A binder for this Syd family protein from Myxococcia faces a mixed chemical problem. The site combines greasy side chains on strands, acidic groups in loops and a helical stretch rich in arginine. A partner has to cover the nonpolar patches without stranding the charges beside them.

The target sequence is: MSSHDTSRALRQLFERYLSAVQEVSGSLPITEHDPVVRSPCELGEPDSDGIVTWRPVQRKPRSDLSMMEREAGVTLPDDLRDWFGAWWCLPLEASLFGEPMVLLGITGPEDERAVAKRWAGHVAARRARGVDDTVPVGAFMDGRILTVACPNGEVRLETTTRSLSFVAASVSDLFGMLVLQTP

The starting design, a 73-residue minibinder, is: SKEKKKVKVELQKPMRQLADFFIEVLDKMGLIDADDDDDDDDSDELFKKYDKKKKKYEKKIDKLKKILKKLEQ

Predicted structure:
Amino acid sequence: MSSHDTSRALRQLFERYLSAVQEVSGSLPITEHDPVVRSPCELGEPDSDGIVTWRPVQRKPRSDLSMMEREAGVTLPDDLRDWFGAWWCLPLEASLFGEPMVLLGITGPEDERAVAKRWAGHVAARRARGVDDTVPVGAFMDGRILTVACPNGEVRLETTTRSLSFVAASVSDLFGMLVLQTP
Amino acid sequence: SKEKKKVKVELQKPMRQLADFFIEVLDKMGLIDADDDDDDDDSDELFKKYDKKKKKYEKKIDKLKKILKKLEQ
Repeated sequence: MSSHDTSRALRQLFERYLSAVQEVSGSLPITEHDPVVRSPCELGEPDSDGIVTWRPVQRKPRSDLSMMEREAGVTLPDDLRDWFGAWWCLPLEASLFGEPMVLLGITGPEDERAVAKRWAGHVAARRARGVDDTVPVGAFMDGRILTVACPNGEVRLETTTRSLSFVAASVSDLFGMLVLQTP
Repeated sequence: SKEKKKVKVELQKPMRQLADFFIEVLDKMGLIDADDDDDDDDSDELFKKYDKKKKKYEKKIDKLKKILKKLEQ
């Protein structure tokens, strides 16, 4: 999968998400405005209830993620570099295998340090068990998490019993499997 | 409607909190399993906190989903 193919898959995912929200709600996605930590994804001013619209935003210039990788002690696979290095995005609500889940991007520059710290802890837990470095990219509402293996970009499902199941060969394939209709 | 928007935003919070929580719990359970000095009290206490917090978020999510469903009718 080339960098161009991953970038197109991301744009298509985001277009599908925005279209799904528009169909259900008649608007762009909404979120609570955080006056302390404002995401570049927020659009315009919050309303009287502190609710603001948002959309995914391309990072310009894109980041090579070197600070985050150094802080976390990991090397990301190319698909994640193309995602996290190119886009800011708030959490996306979706379904996979008919089950509700949240897909987790990086929401803005102030989020990067917290995300890198999470990666460091996640990787430390994997290394203690003798498994490959992974990065969490989502969570199901039933307690399972979705991870991406750093060596090869494989998307895996992890359960509380430490079971690892194959989900997709790549993040780009994962994006094609998601159902993005939100309530 | 304005009330429907508020409920949708309020629903996001516990869903996002649960996602972060599940990642944290799975990582902590992995570190406990790797420790040769097993302490059953530590593992039991972590599972109790996990269950309690999970149920709290699930109740909040269920309540908000019911409200949202009524508002969409």

All structures and outcomes here come from computation, and none has been measured. Each mutant is compared with the parent sequence, meaning the best design so far. Substitutions are always in the binder, whose first helix makes most of the contacts.

## Alanine to tryptophan at 19

Q: Ala19, in the first helix, only grazes the target's Ala139. What does p.Ala19Trp do?

A: Computed binding goes down. Trp19 reaches target Glu93, Pro100, Met101, Val102, Phe140 and Met141, but the binder shifts, and its Lys2, Lys5 and Lys6 lose contacts. Making room for the ring probably costs more than the added packing returns.

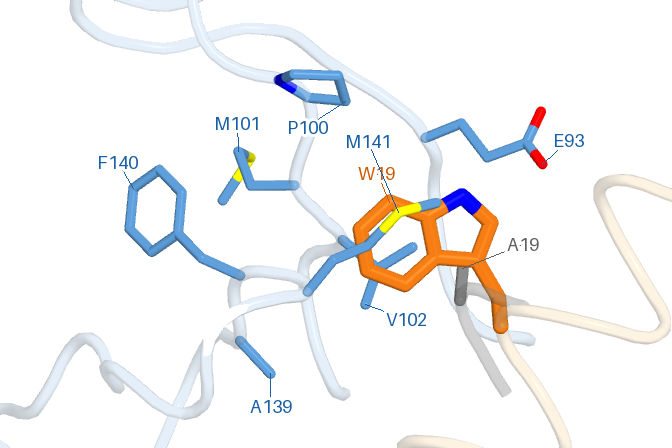
The p.Ala19Trp site with the old binder overlaid on the new pose, showing the old side chain in gray, the new in orange and target residues, including Val102, Phe140 and Met141, in blue. Only one of the repeated predictions is pictured each time, with dashes for its possible hydrogen bonds; the discussion ignores those that don't recur across predictions.

## Lysine to glutamate at 5

Q: Lys5 rests against target Ile30 near the start of the helix. How does the charge reversal p.Lys5Glu fare?

A: This mutant is less likely to bind, by the model. Glu5 still touches Ile30, but polar contacts rearrange further along the binder. A negative charge may be unwelcome near the target's acidic Asp47 and Asp49 loop.

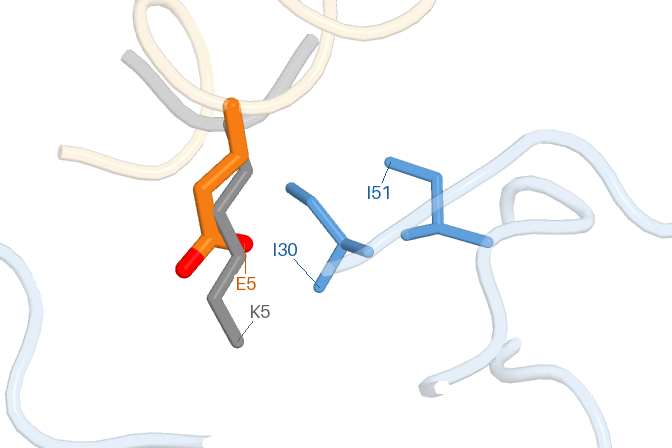
The p.Lys5Glu substitution beside target Ile30 and Ile51.

## Tyrosine to aspartate at 50

Q: Tyr50, in the second helix, brushes target Asp142, Gly143 and Thr160. What follows from p.Tyr50Asp?

A: Computed binding drops sharply, and the model cannot place the binder reliably. Such light contacts hardly explain this. The ring may support the binder's own fold, or the new carboxylate may repel Asp142.

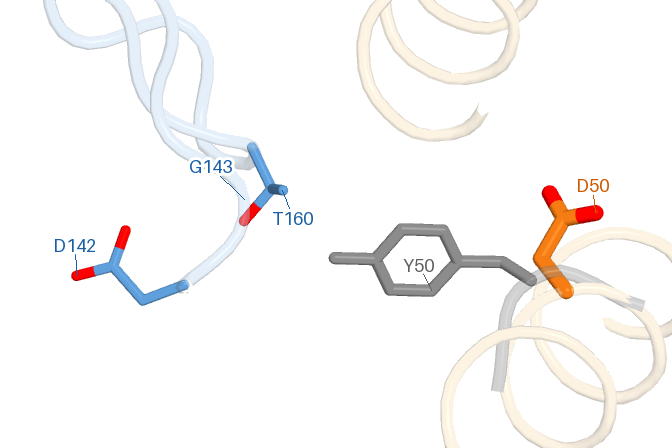
The p.Tyr50Asp mutant overlaid on the parent's pose, near target Asp142, Gly143 and Thr160.

## Arginine to glycine at 16

Q: Arg16 hydrogen-bonds to target Thr31 and lies against Pro91. What happens with p.Arg16Gly?

A: It is predicted to destabilize the complex severely, leaving no dependable pose. Glycine offers no side chain for either contact, and its flexibility probably weakens the helix too.

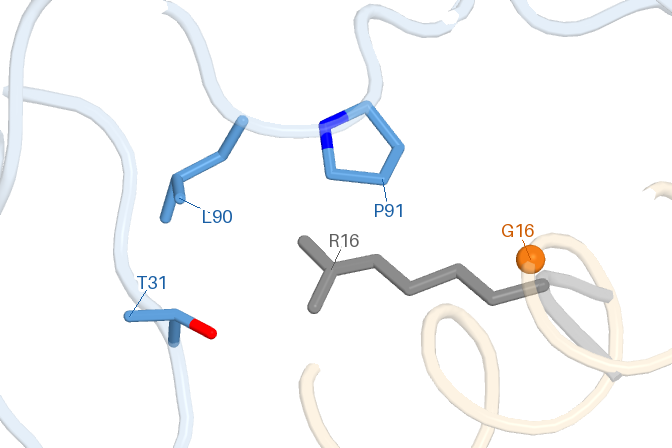
The p.Arg16Gly substitution with target Thr31, Leu90 and Pro91.

## Isoleucine to tyrosine at 23

Q: Ile23 nestles among target Arg118, Pro136 and Ile145. How does p.Ile23Tyr compare?

A: By the model, the mutant is far less likely to bind, and its placement is uncertain. A space that suits a compact, branched hydrocarbon may be too tight for a long ring with a polar tip.

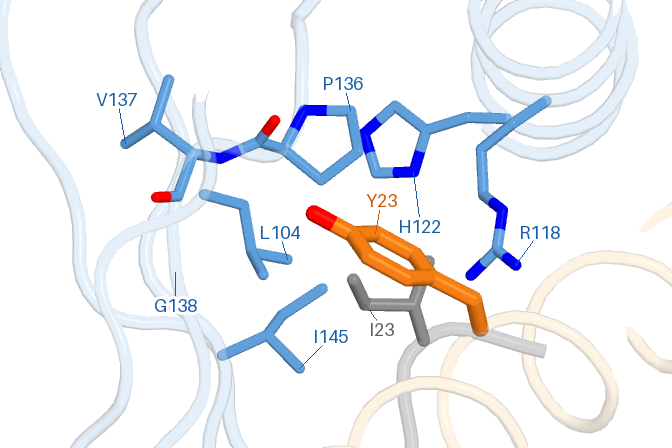
The p.Ile23Tyr mutant superimposed on the parent's pose, among target residues including Arg118, Pro136 and Ile145.

## Valine to tryptophan at 9

Q: Val9 sits against the target strand residues Ile30, Thr31, Glu32 and Ile51. What is the effect of p.Val9Trp?

A: Computed binding falls steeply, with no trustworthy arrangement of the two chains. Valine is already closely surrounded, so an indole ring would plausibly push the helix off the strands.

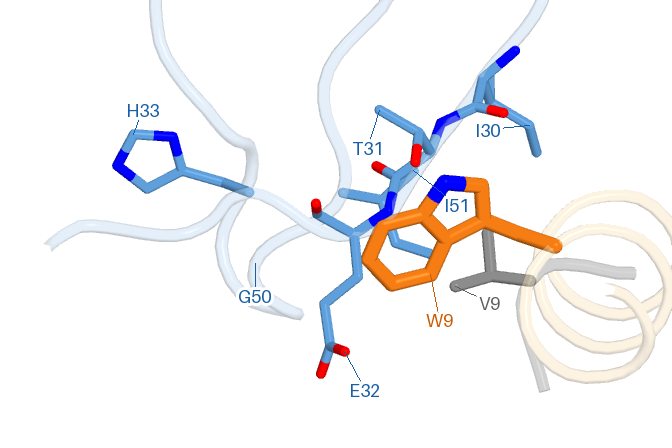
The p.Val9Trp mutant overlaid on the parent's pose, by target Ile30, Thr31, Glu32 and Ile51.

## Glutamate to arginine at 24

Q: Glu24 belongs to the first helix but has no lasting contact with the target. What about p.Glu24Arg?

A: Computed binding stays about level. Arg24 finds no steady partner either, which is probably why the charge matters so little. The parent sequence keeps its glutamate.

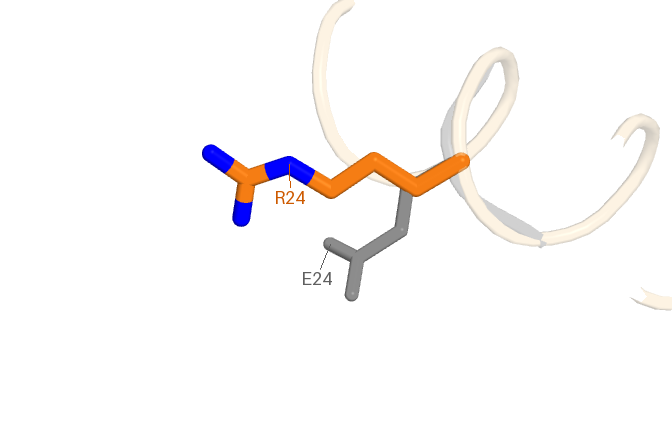
The p.Glu24Arg substitution, with no target residue near enough to draw.

## Valine to methionine at 9

Q: Back at Val9 and its contacts with target Ile30, Thr31, Glu32 and Ile51, how does the flexible side chain of p.Val9Met do?

A: The substitution is predicted to destabilize the complex greatly, and no reliable pose emerges. Methionine and tryptophan both reach further than valine, so being nonpolar seems insufficient: the residue probably has to be short as well.

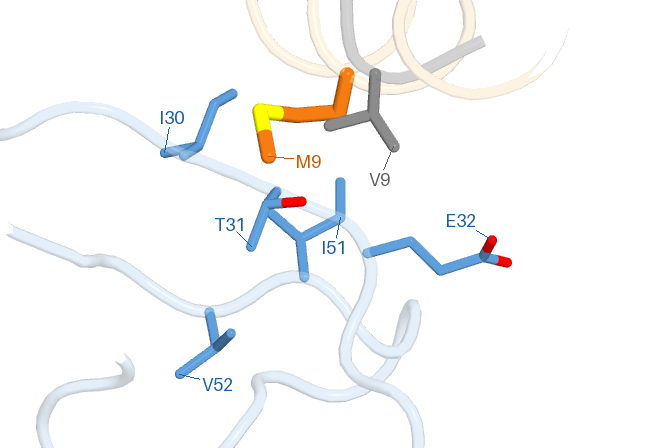
The p.Val9Met mutant superimposed on the parent's pose, with target Ile30, Thr31, Glu32, Ile51 and Val52.

## Isoleucine to tryptophan at 23

Q: What does p.Ile23Trp do where isoleucine meets target Arg118, Pro136 and Ile145?

A: This mutant is much less likely to bind, by the model, which settles on no clear placement. Tryptophan lacks tyrosine's hydroxyl yet fares similarly, pointing to aromatic bulk as the shared problem.

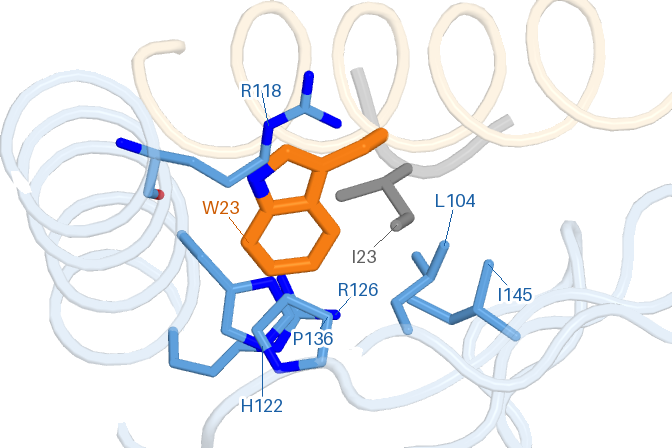
The p.Ile23Trp mutant overlaid on the parent's pose, near target Arg118, His122, Pro136 and Ile145.

## Arginine to histidine at 16

Q: Arg16 still links to target Thr31 and Pro91. What comes of p.Arg16His?

A: Computed binding goes up, and this mutant becomes the parent sequence. His16 keeps the Pro91 contact, packs against target Glu93 and Val102, and hydrogen-bonds to Glu93. Binder Met15 also reaches Val102, although Asp27 loses its salt bridge to target Arg126. Unlike glycine, the compact polar ring can both pack and bond, and it appears to fit this spot better than arginine.

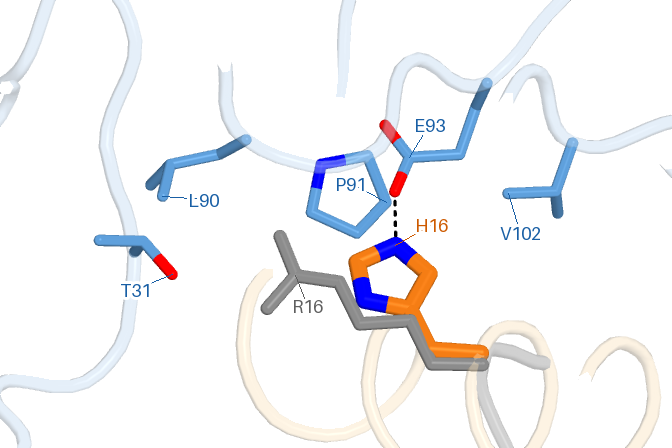
The p.Arg16His substitution with target Thr31, Pro91, Glu93 and Val102.

## Lysine to asparagine at 6

Q: In the new parent sequence, Lys6 lies against target Asp49. How does p.Lys6Asn fare?

A: A large destabilization of the complex is predicted, with the binder's position left unresolved. Asparagine is shorter and neutral, so it may complement this acidic loop poorly. It is also less favorable in helices.

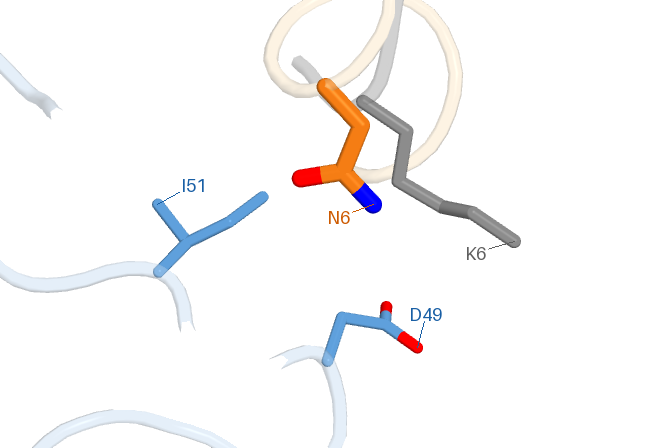
The p.Lys6Asn mutant superimposed on the parent's pose, beside target Asp49 and Ile51.

## Lysine to glutamine at 13

Q: Lys13 touches target Glu32 and forms a salt bridge with it. What does p.Lys13Gln change?

A: Computed binding goes down a long way, and the model gives no convincing pose. Glutamine removes a positive charge near both target Glu32 and binder Glu10, perhaps leaving their repulsion unshielded.

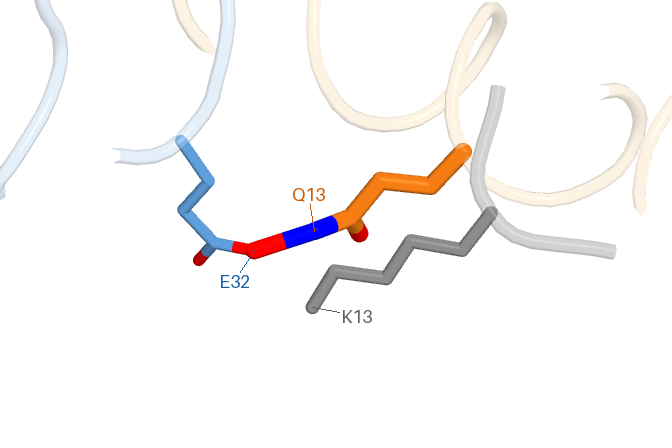
The p.Lys13Gln substitution next to target Glu32.

## Aspartate to glutamate at 33

Q: Asp33, late in the first helix, pairs with target Arg162 in a salt bridge. What is the result of p.Asp33Glu?

A: The mutant is about as likely to bind as the parent sequence, by the model, and is not kept. Glu33 only skims target Thr161 and Arg162, while binder Ala34 picks up target Arg129. The bridge may contribute little, or the new packing may offset it.

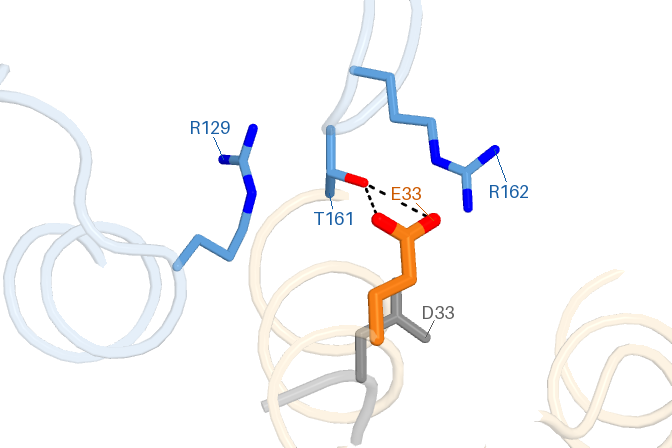
The p.Asp33Glu substitution near target Arg129, Thr161 and Arg162.

## Phenylalanine to histidine at 22

Q: Phe22 covers the target stretch Phe140, Met141, Asp142 and Gly143. How does p.Phe22His compare?

A: It is predicted to stabilize the complex and is carried forward alongside His16. His22 packs on Met141 and Gly143 and hydrogen-bonds to the backbone of both. The imidazole probably satisfies polar groups that phenylalanine could only cover.

Elsewhere, binder Gln12 gains packing on target Thr31, Met15 leaves Val102, and Glu10 no longer sits close to target Glu32. The bridge from Lys13 to Glu32 also disappears, so that bridge alone is unlikely to explain the glutamine result.

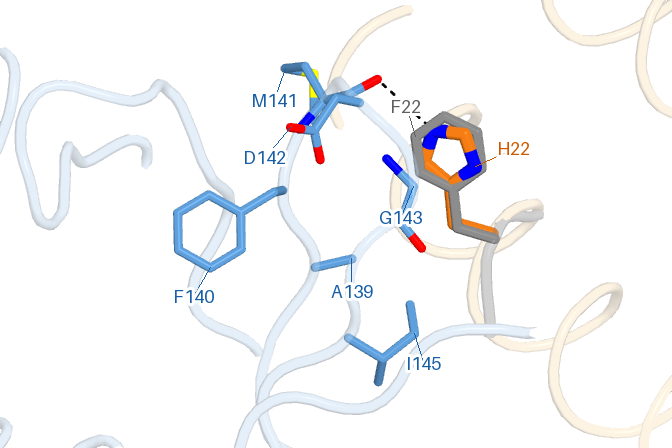
The p.Phe22His substitution against target Phe140, Met141, Asp142 and Gly143.

## Lysine to arginine at 6

Q: Lys6 now both touches target Asp49 and forms a salt bridge with it. What happens with p.Lys6Arg?

A: Computed binding is essentially unchanged, so lysine stays. Arg6 gives up the Asp49 contact and just brushes target Ile51. Set beside asparagine, this suggests that a long, positive, helix-friendly residue matters more than one particular ion pair.

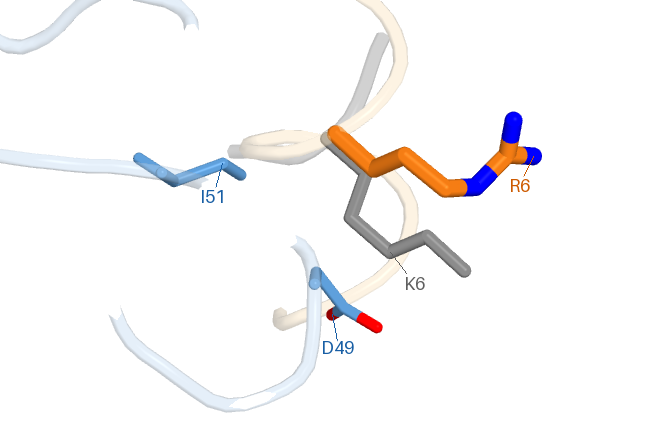
The p.Lys6Arg substitution by target Asp49 and Ile51.

## Leucine to threonine at 26

Q: Leu26 contacts target Arg126, Ile145, Thr159 and Thr160. What does p.Leu26Thr do?

A: The predicted stability of the complex is much the same, and leucine is retained. Thr26 holds on to Ile145 and meets Glu158 in place of the other partners. These partly polar surroundings seem able to accept a smaller residue bearing a hydroxyl.

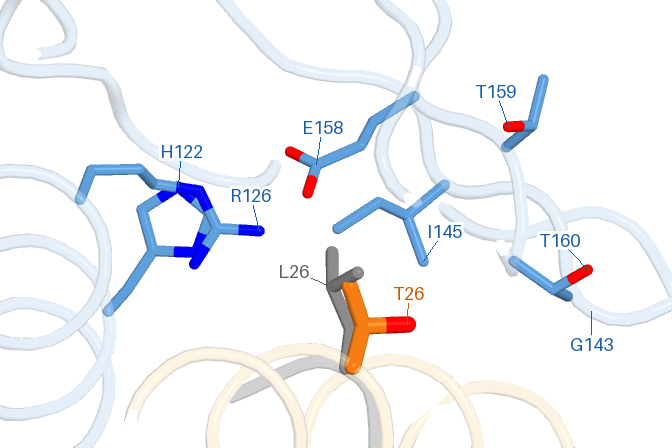
The p.Leu26Thr substitution among target Arg126, Ile145, Glu158, Thr159 and Thr160.

## Lysine to arginine at 5

Q: In the current parent sequence, Lys5 lies on target Ile30 and Ile51 and makes a salt bridge to Asp47. How does p.Lys5Arg fare?

A: By the model, it is neither more nor less likely to bind, and the parent sequence stands. Arg5 reproduces the same contacts. Together with the glutamate result, this suggests a preference for a long stem ending in a positive charge.

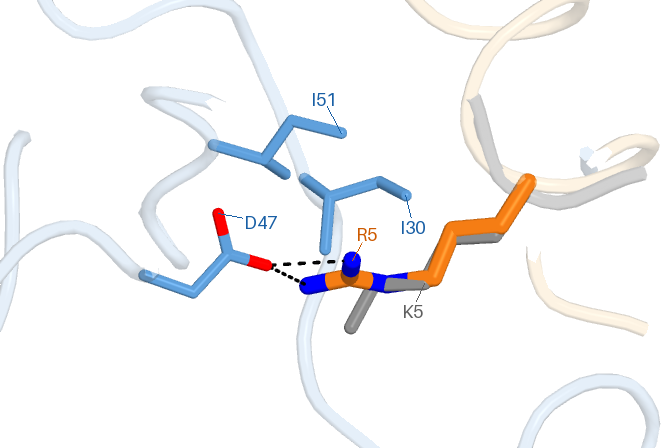
The p.Lys5Arg substitution with target Ile30, Asp47 and Ile51.

## The resulting design

The best design is p.Arg16His/p.Phe22His. It has a confidently modelled interface and is far more likely to bind than the starting design, by the model.

Its sequence is: SKEKKKVKVELQKPMHQLADFHIEVLDKMGLIDADDDDDDDDSDELFKKYDKKKKKYEKKIDKLKKILKKLEQ

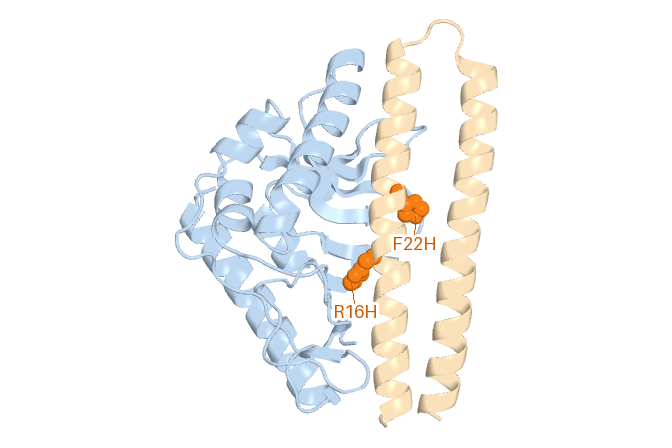
The whole final complex, with the target in pale blue, the binder in pale orange and the side chains that differ from the start as orange spheres.

## What this target wants

The predictions favor one long helix with compact side chains at its closest contacts. Binder Val9 fits against the target's Ile30 to Glu32 strand and Ile51, Ala19 against Val102, and Ile23 among Arg118, Pro136 and Ile145. Every larger residue tried at these positions lowers computed binding, even when it adds contacts.

Where packing surfaces adjoin polar groups, the model prefers a ring that can also hydrogen-bond: His16 with target Glu93, and His22 with the backbone of Met141 and Gly143. Near the target's acidic Asp47, Asp49 and Glu32, it favors lysine or arginine at binder positions 5 and 6, and lysine at 13. Binder Asp20 and Asp27 pair with target Arg118 and Arg126 in the final model, though neither was varied.

Positions 24, 26 and 33 tolerate the substitutions tried. The predictions argue against extra bulk at 9, 19 and 23, glutamate at 5, neutral amides at 6 and 13, glycine at 16, and aspartate in place of Tyr50.